Client: A loop histidine, the residue that carries a phosphoryl group in this enzyme family, marks the site on my target, the mannitol-specific phosphotransferase enzyme IIA component from Bacillota.

The target sequence is: MEVLTADNVMLGLPSEERFEAIKRVGKKLVENGYVEEQYIEGMIKREEDISTYIGNGVAIPHAVSEYVKYIKGSGIVIAQYPQGVDFGAGKAYLVIGIAGKGDEHMNILSKIAIVCSEIDNVKKLVSAKDPEEVINTIEREVL

My starting nanobody, numbered sequentially along its chain, is: QVQLQESGGGLVQAGGSLRLSCAASGNIRVMAAMGWYRQAPGKEREFVAAIFGSGRTVYADSVKGRFTISRDNAKNTVYLQMNSLKPEDTAVYYCASLFDAYWGQGTQVTVSS

Co-folded model of the target and the binder:
């Protein structure tokens, strides 16, 4: 099961409320076979507890540990919001839904956080017009 | 399993500095992504800063240039150096593990004018 494919990338989305954005990336994780529907509830509870906004225009919705049992495989879904989604402390122009199975959980989250800690990478991802540009930016940084 | 314990808060005059500490005990996986959040009375808890296992850091726009997050892996401790403090920085500051959503009891920072 591939962690990130072109089918996992949604570009040019209109702004929406942050919990709707979380549900959108969660539903894409379900549709692409990475998680069961119940994982979305875990993503919402995680955001309600400690926000998954990590600065630099990026949020990384993922579920709390008791919902890990609903992960079928490791995957990343990327939603690009050119006008941003208000996450409280700032706008997220990238909302990245993450499911990490077993030991991959921390590795996937760390990889995404490293990529997004560099503002130039975030700018490239926000301006991307092609899912392959998104994939290449992420793979170049961590490979 | 994981405990996060903040210290170093207090009362400081505007323009002053404080250094917060967060000691983590338990599973060392939490050090993969540690951060600080803050909550002022009547407001939502907001992101302040994060440091990742690679050493890379991210800051909220409101604190860039004034706050510095760092860590000491030997002590499993994360620090927040807060300079040029303003009254609007007044809040309870929470240490958190960003990937596993553990967080401490908080430490009060009060900045007087």
């Amino acid at each position: 099961m591939e962690v990130l494919t072109a089918d996992n990338v949604m570009l040019g989305l209109p702004s929406e409320e942050r919990f709707e954005a979380i549900k959108r990336v969660g539903k894409k994780l379900v549709e692409n076979g990475y998680v069961e529907e119940q994982y979305i509830e875990g993503m919402i509870k995680r955001e309600e507890d400690i926000s998954t906004y990590i600065g630099n225009g990026v949020a990384i919705p993922h579920a709390v540990s008791e919902y890990v049992k609903y992960i079928k495989g490791s995957g990343i879904v990327i939603a690009q919001y050119p006008q941003g989604v208000d996450f409280g402390a700032g706008k997220a122009y990238l909302v990245i839904g993450i499911a990490g199975k077993g030991d991959e959980h921390m590795n996937i989250l760390s990889k995404i956080a490293i990529v997004c800690s560099e503002i130039d990478n975030v700018k490239k991802l926000v301006s991307a017009k092609d899912p392959e540009e998104v994939i290449n930016t992420i793979e170049r940084e961590v490979l | 399993q994981v405990q996060l314990q903040e210290s170093g808060g207090g009362l400081v005059q505007a323009g002053g500095s404080l250094r917060l500490s967060c000691a983590a005990s338990g599973n060392i996986r939490v050090m993969a992504a540690m951060g600080w959040y803050r909550q002022a009375p009547g407001k939502e808890r907001e992101f302040v800063a994060a440091i990742f296992g690679s050493g890379r850091t991210v800051y909220a726009d409101s604190v860039k240039g004034r706050f510095t997050i760092s860590r000491d892996n030997a002590k499993n401790t994360v620090y927040l150096q807060m300079n040029s403090l303003k009254p609007e920085d007044t809040a309870v500051y929470y240490c958190a593990s960003l990937f596993d959503a553990y967080w401490g009891q908080g430490t009060q920072v009060t900045v007087s004018s």

Consultant: That histidine is the target's H62. Every structure and binding effect here is a computed estimate, and none is measured. Each variant is compared with the parent, the best design so far.

Client: Should I prioritize R29->T with R56->H when choosing binders to make?

Consultant: Yes, predicted binding rises, and this becomes the parent. In CDR1, either residue at 29 only grazes target M106. In CDR2, histidine keeps arginine's packing on target I114, S117 and E118, trading the E118 salt bridge for a hydrogen bond. Framework F47 also gains packing and a backbone hydrogen bond with target A89. Neither mutation can be credited alone.

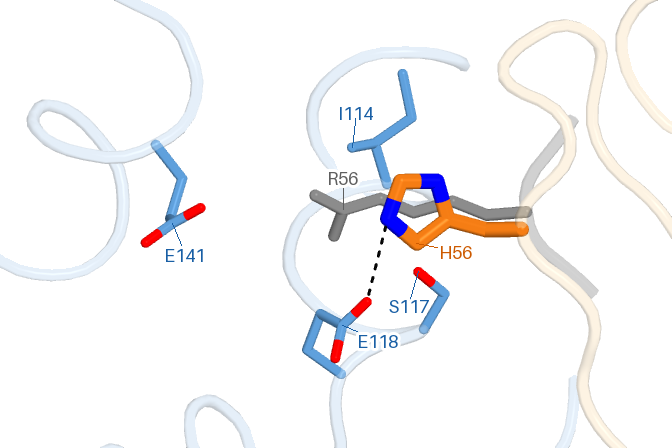
R56->H, old side chain gray and new orange, with target I114, S117 and E118 in blue. Throughout, dashed lines are the polar contacts of just the one model drawn; the discussion ignores those that don't recur across predictions.

Client: Does F99->I with A101->S in CDR3 make the binder less effective?

Consultant: Yes, less effective in the prediction. F99 lies against target I60, M106, L109, S110 and A113, with a backbone hydrogen bond to H62; isoleucine keeps only M106 and L109. A101 rests on target R46, which serine merely brushes. Both mutations give up packing, a plausible cause.

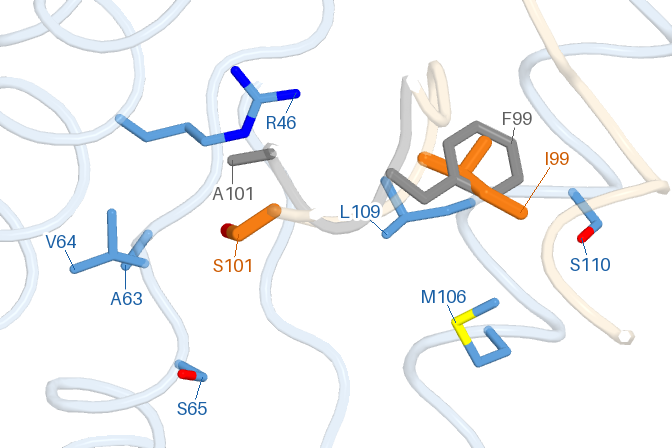
F99->I and A101->S with target R46, M106, L109 and S110.

Client: Say whether F52->L with L98->I raises binding.

Consultant: It doesn't; predicted binding drops sharply. In the parent, CDR2's F52 sits on target A113 and S117, and the backbone of CDR3's L98 hydrogen-bonds to target R46. The variant has no reliable pose, so I can't tell which change matters.

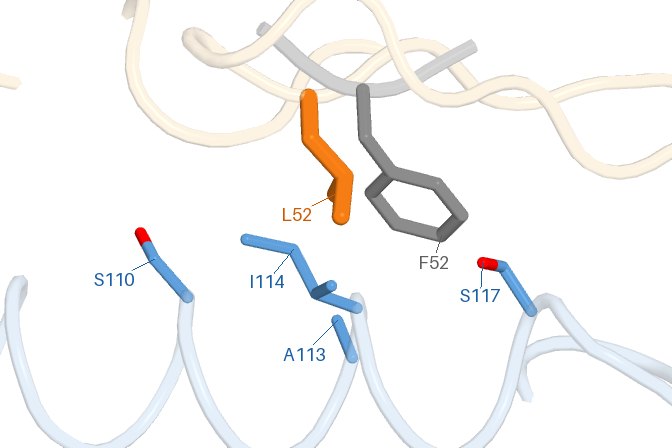
F52->L with target A113, I114 and S117.

Client: Should I prioritize F52->S with V58->L?

Consultant: No, expect much weaker binding. Serine removes the ring covering target A113, while leucine reshapes CDR2's contact with target G55, N56 and S117. Either could hurt, but no convincing complex emerges.

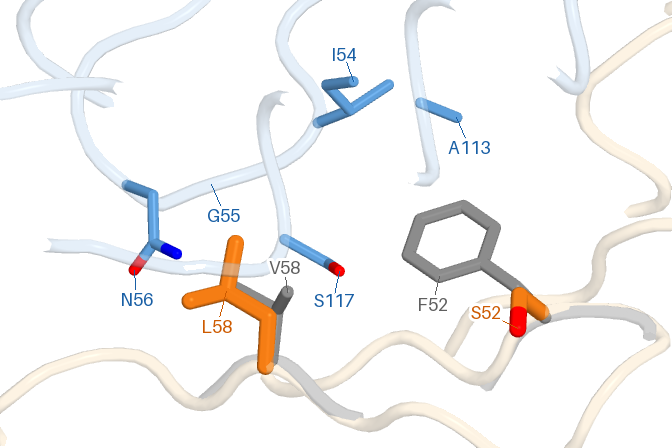
V58->L and F52->S overlaid on the parent's pose, with target G55, N56, A113 and S117.

Client: Does A101->W leave the binder less effective?

Consultant: Yes, far less by prediction, and its placement becomes uncertain. I infer that the spot where alanine's methyl meets target R46 is too tight for an indole.

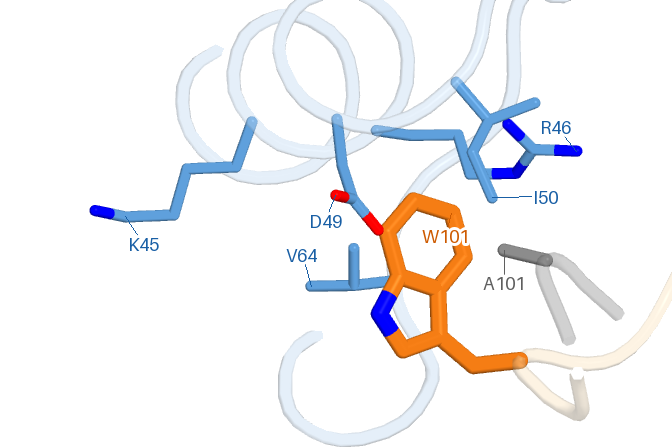
A101->W with target R46, D49, I50 and V64.

Client: Tell me whether V58->I with A101->L raises binding.

Consultant: It doesn't; computed binding falls steeply. Yet binder I58 adds target I54 to valine's contacts, and binder L101 reaches beyond target R46 to D49, I50 and V64. The contacts don't explain the loss; touching more need not mean fitting better.

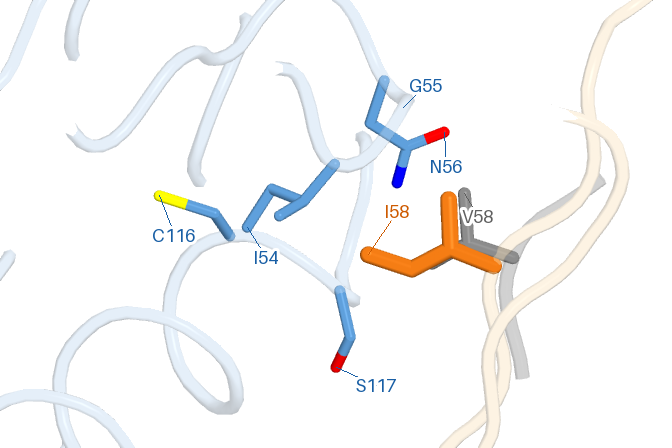
V58->I with target I54, G55, N56 and S117.

Client: Is A32->V with V58->F a priority?

Consultant: No, modelled binding falls. In CDR1, valine settles onto target M106, which alanine only skims. Binder F58 gains target I54, A113 and C116 but leaves G55. Meanwhile binder S54 loses target I114, and binder H56 loses target E118, so the added bulk may be displacing CDR2.

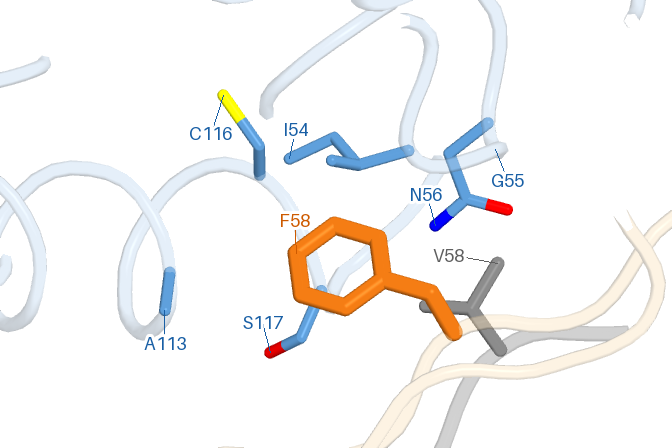
V58->F with target I54, G55, A113 and C116.

Client: Does H56->Y with T57->L make it less effective?

Consultant: Yes, predicted to be much less effective. The pair replaces the histidine that hydrogen-bonds to target E118 and a threonine that just skirts target S117. With no trustworthy pose, the new contacts are unknown.

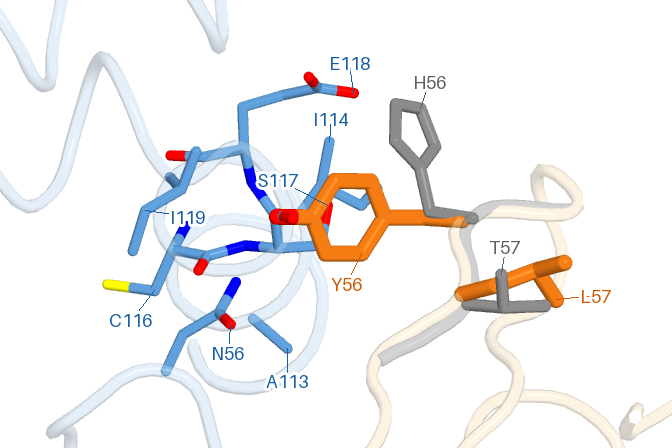
H56->Y and T57->L overlaid on the parent's pose, with target I114, S117 and E118.

Client: Say whether T57->S with Y59->H raises binding.

Consultant: It does in the prediction, and this is the new parent. Serine, like threonine, hardly reaches target S117, and neither residue at 59 has a steady target contact. The interface offers no explanation, though an indirect effect on CDR2's shape is possible.

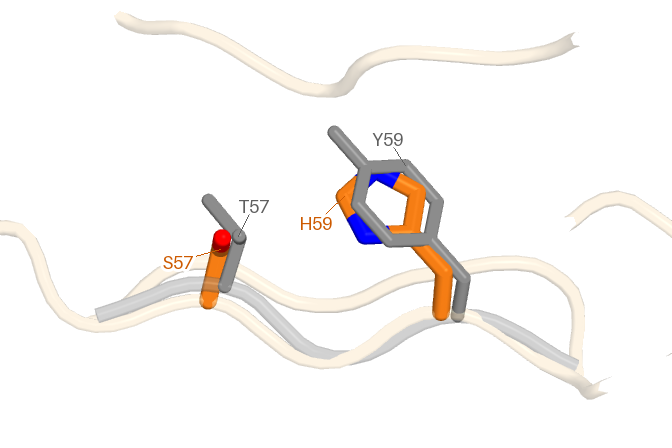
T57->S and Y59->H, with no target residue close enough to draw.

Client: Should I prioritize A101->R?

Consultant: No, predicted binding plunges, with no dependable pose. Arginine puts a long, positive side chain where alanine meets the target's own R46. Repulsion may contribute, but crowding would also account for tryptophan's result.

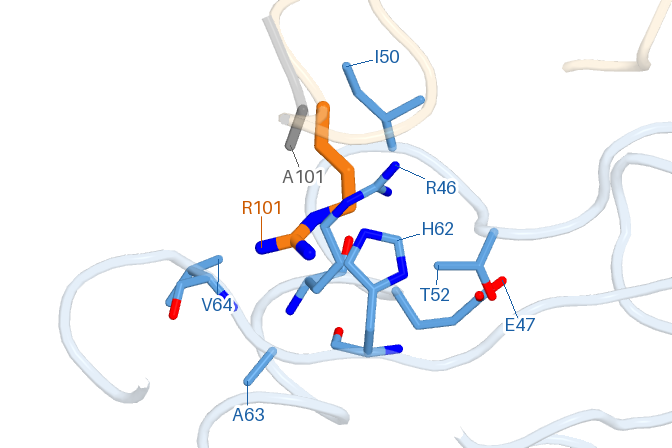
A101->R overlaid on the parent's pose, with target R46, E47, I50 and H62.

Client: Does H56->Y alone make the binder less effective?

Consultant: Yes, far less, as modelled, so tyrosine does harm even without T57->L. This parent's histidine lies against target I114 and E118; the variant finds no clear placement. A broader ring may fit poorly where histidine or flexible arginine can sit.

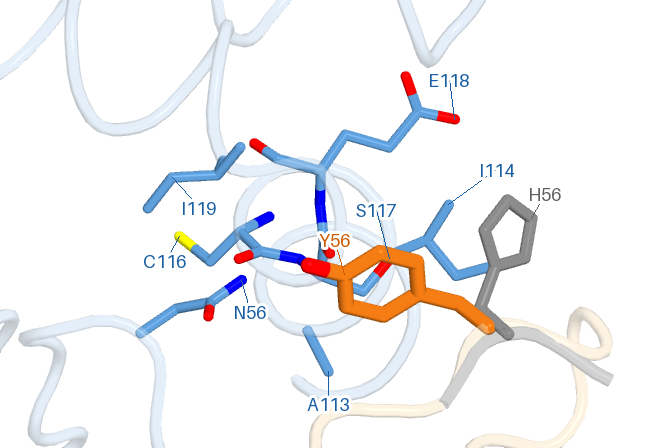
H56->Y overlaid on the parent's pose, with target I114, S117 and E118.

Client: Tell me whether V58->H with A101->Q raises binding.

Consultant: It doesn't; the prediction is much worse. Larger polar groups replace the compact ones against target G55, N56 and S117 and against R46. They may be hard to bury, but the pose is too uncertain to check.

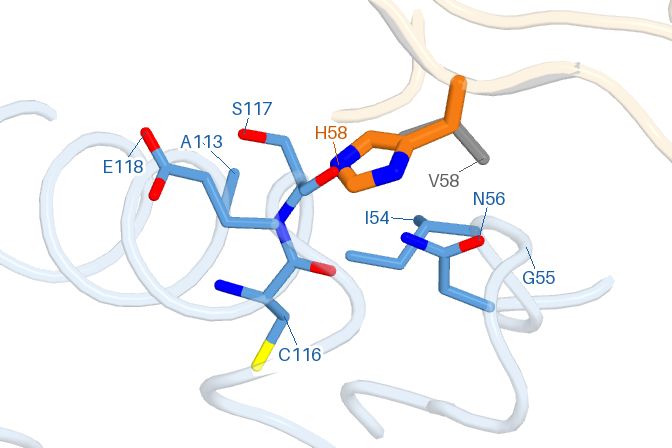
V58->H overlaid on the parent's pose, with target G55, N56 and S117.

Client: Should H56->F with A101->V go high on my list?

Consultant: No, expected binding is far lower, without a credible complex. Phenylalanine removes the polar ring beside target E118, and valine adds branching beside target R46. Both echo earlier losses, though their effects can't be separated.

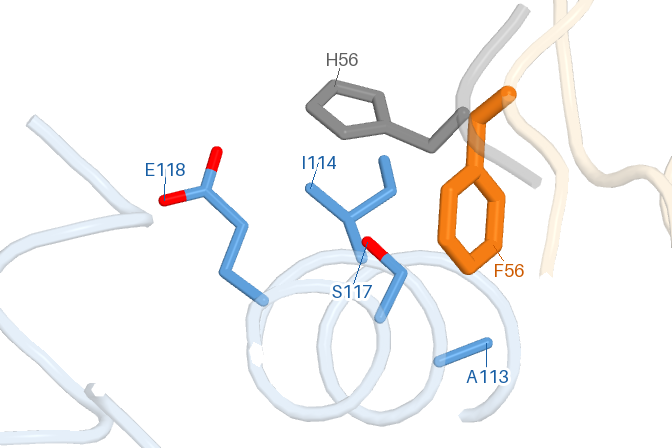
H56->F overlaid on the parent's pose, with target I114, S117 and E118.

Client: Does F99->H render the binder less effective?

Consultant: Yes, predicted binding collapses and the pose is unresolved. Phenylalanine covers a largely nonpolar patch including target I60, M106 and L109. Histidine is smaller and more polar; together with the isoleucine variant, this suggests the patch needs a full hydrophobic ring.

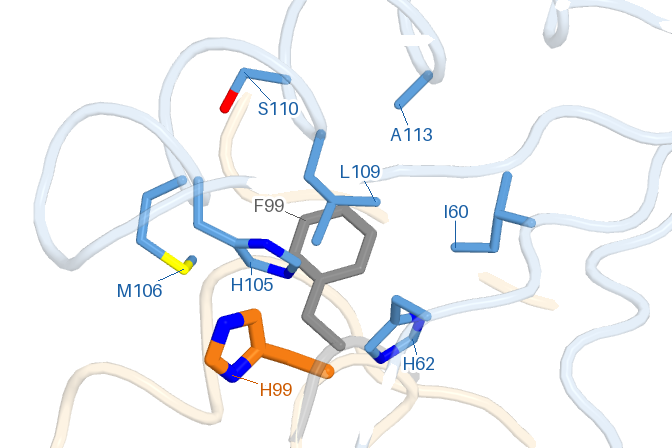
F99->H with target I60, H62, M106 and L109.

Client: Say whether A101->Y with Y102->W raises binding.

Consultant: It doesn't; computed binding is greatly reduced. The parent's Y102 only grazes target I50, and the variant can't be placed with confidence. Another large residue beside target R46 fits the crowding idea, although tryptophan may contribute.

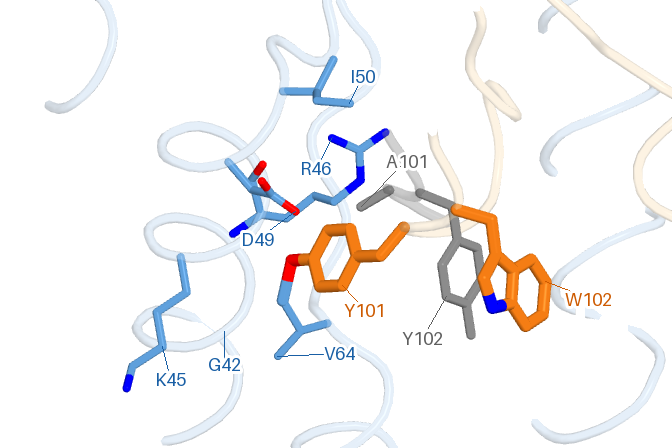
A101->Y and Y102->W with target R46, D49 and I50.

Client: Should I prioritize F52->Y?

Consultant: Yes, predicted binding rises, and the mutation is kept. Tyrosine stays on target A113 but no longer packs on S117. The ring survives here, unlike in the leucine and serine variants, but no new contact explains the hydroxyl's benefit.

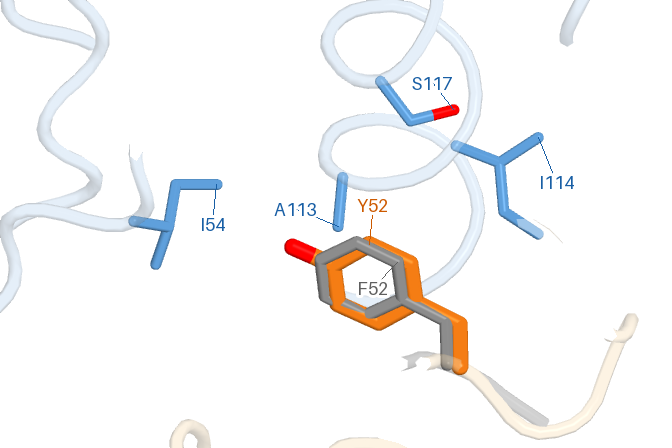
F52->Y with target A113, I114 and S117.

Client: Which design is best overall?

Consultant: That last variant, carrying R29->T, F52->Y, R56->H, T57->S and Y59->H. It is predicted to bind far better than the start, with a confidently modelled interface.

Its sequence is: QVQLQESGGGLVQAGGSLRLSCAASGNITVMAAMGWYRQAPGKEREFVAAIYGSGHSVHADSVKGRFTISRDNAKNTVYLQMNSLKPEDTAVYYCASLFDAYWGQGTQVTVSS

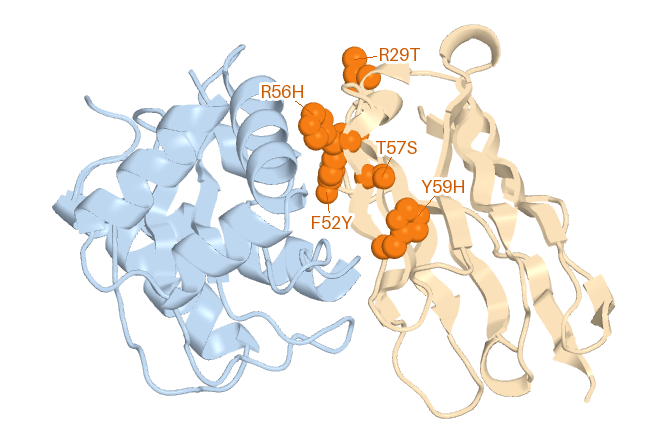
The final complex, target pale blue and binder pale orange, with side chains that differ from the start as orange spheres.

Client: What does this target want from a binder?

Consultant: In CDR3, the predictions favor phenylalanine at 99 on the target's I60, M106 and L109 patch, and a small alanine at 101 against target R46. Backbone hydrogen bonds run from binder F99 to target H62 and from binder L98 to target R46.

In CDR2, they favor tyrosine at 52 on target A113, histidine at 56 on target I114, and compact valine at 58 against target G55, N56 and S117.

The framework contributes too, though no variant changes it: binder E44 forms a salt bridge with target R18, Y37 and F47 meet target Y53 and A89, and W103 rests on target I50.

The predictions argue against bulk at binder 101, tyrosine at 56 and histidine at 99. Less firmly, since those mutations come in pairs, they also disfavor enlarging 58 or losing the ring at 52 or 99.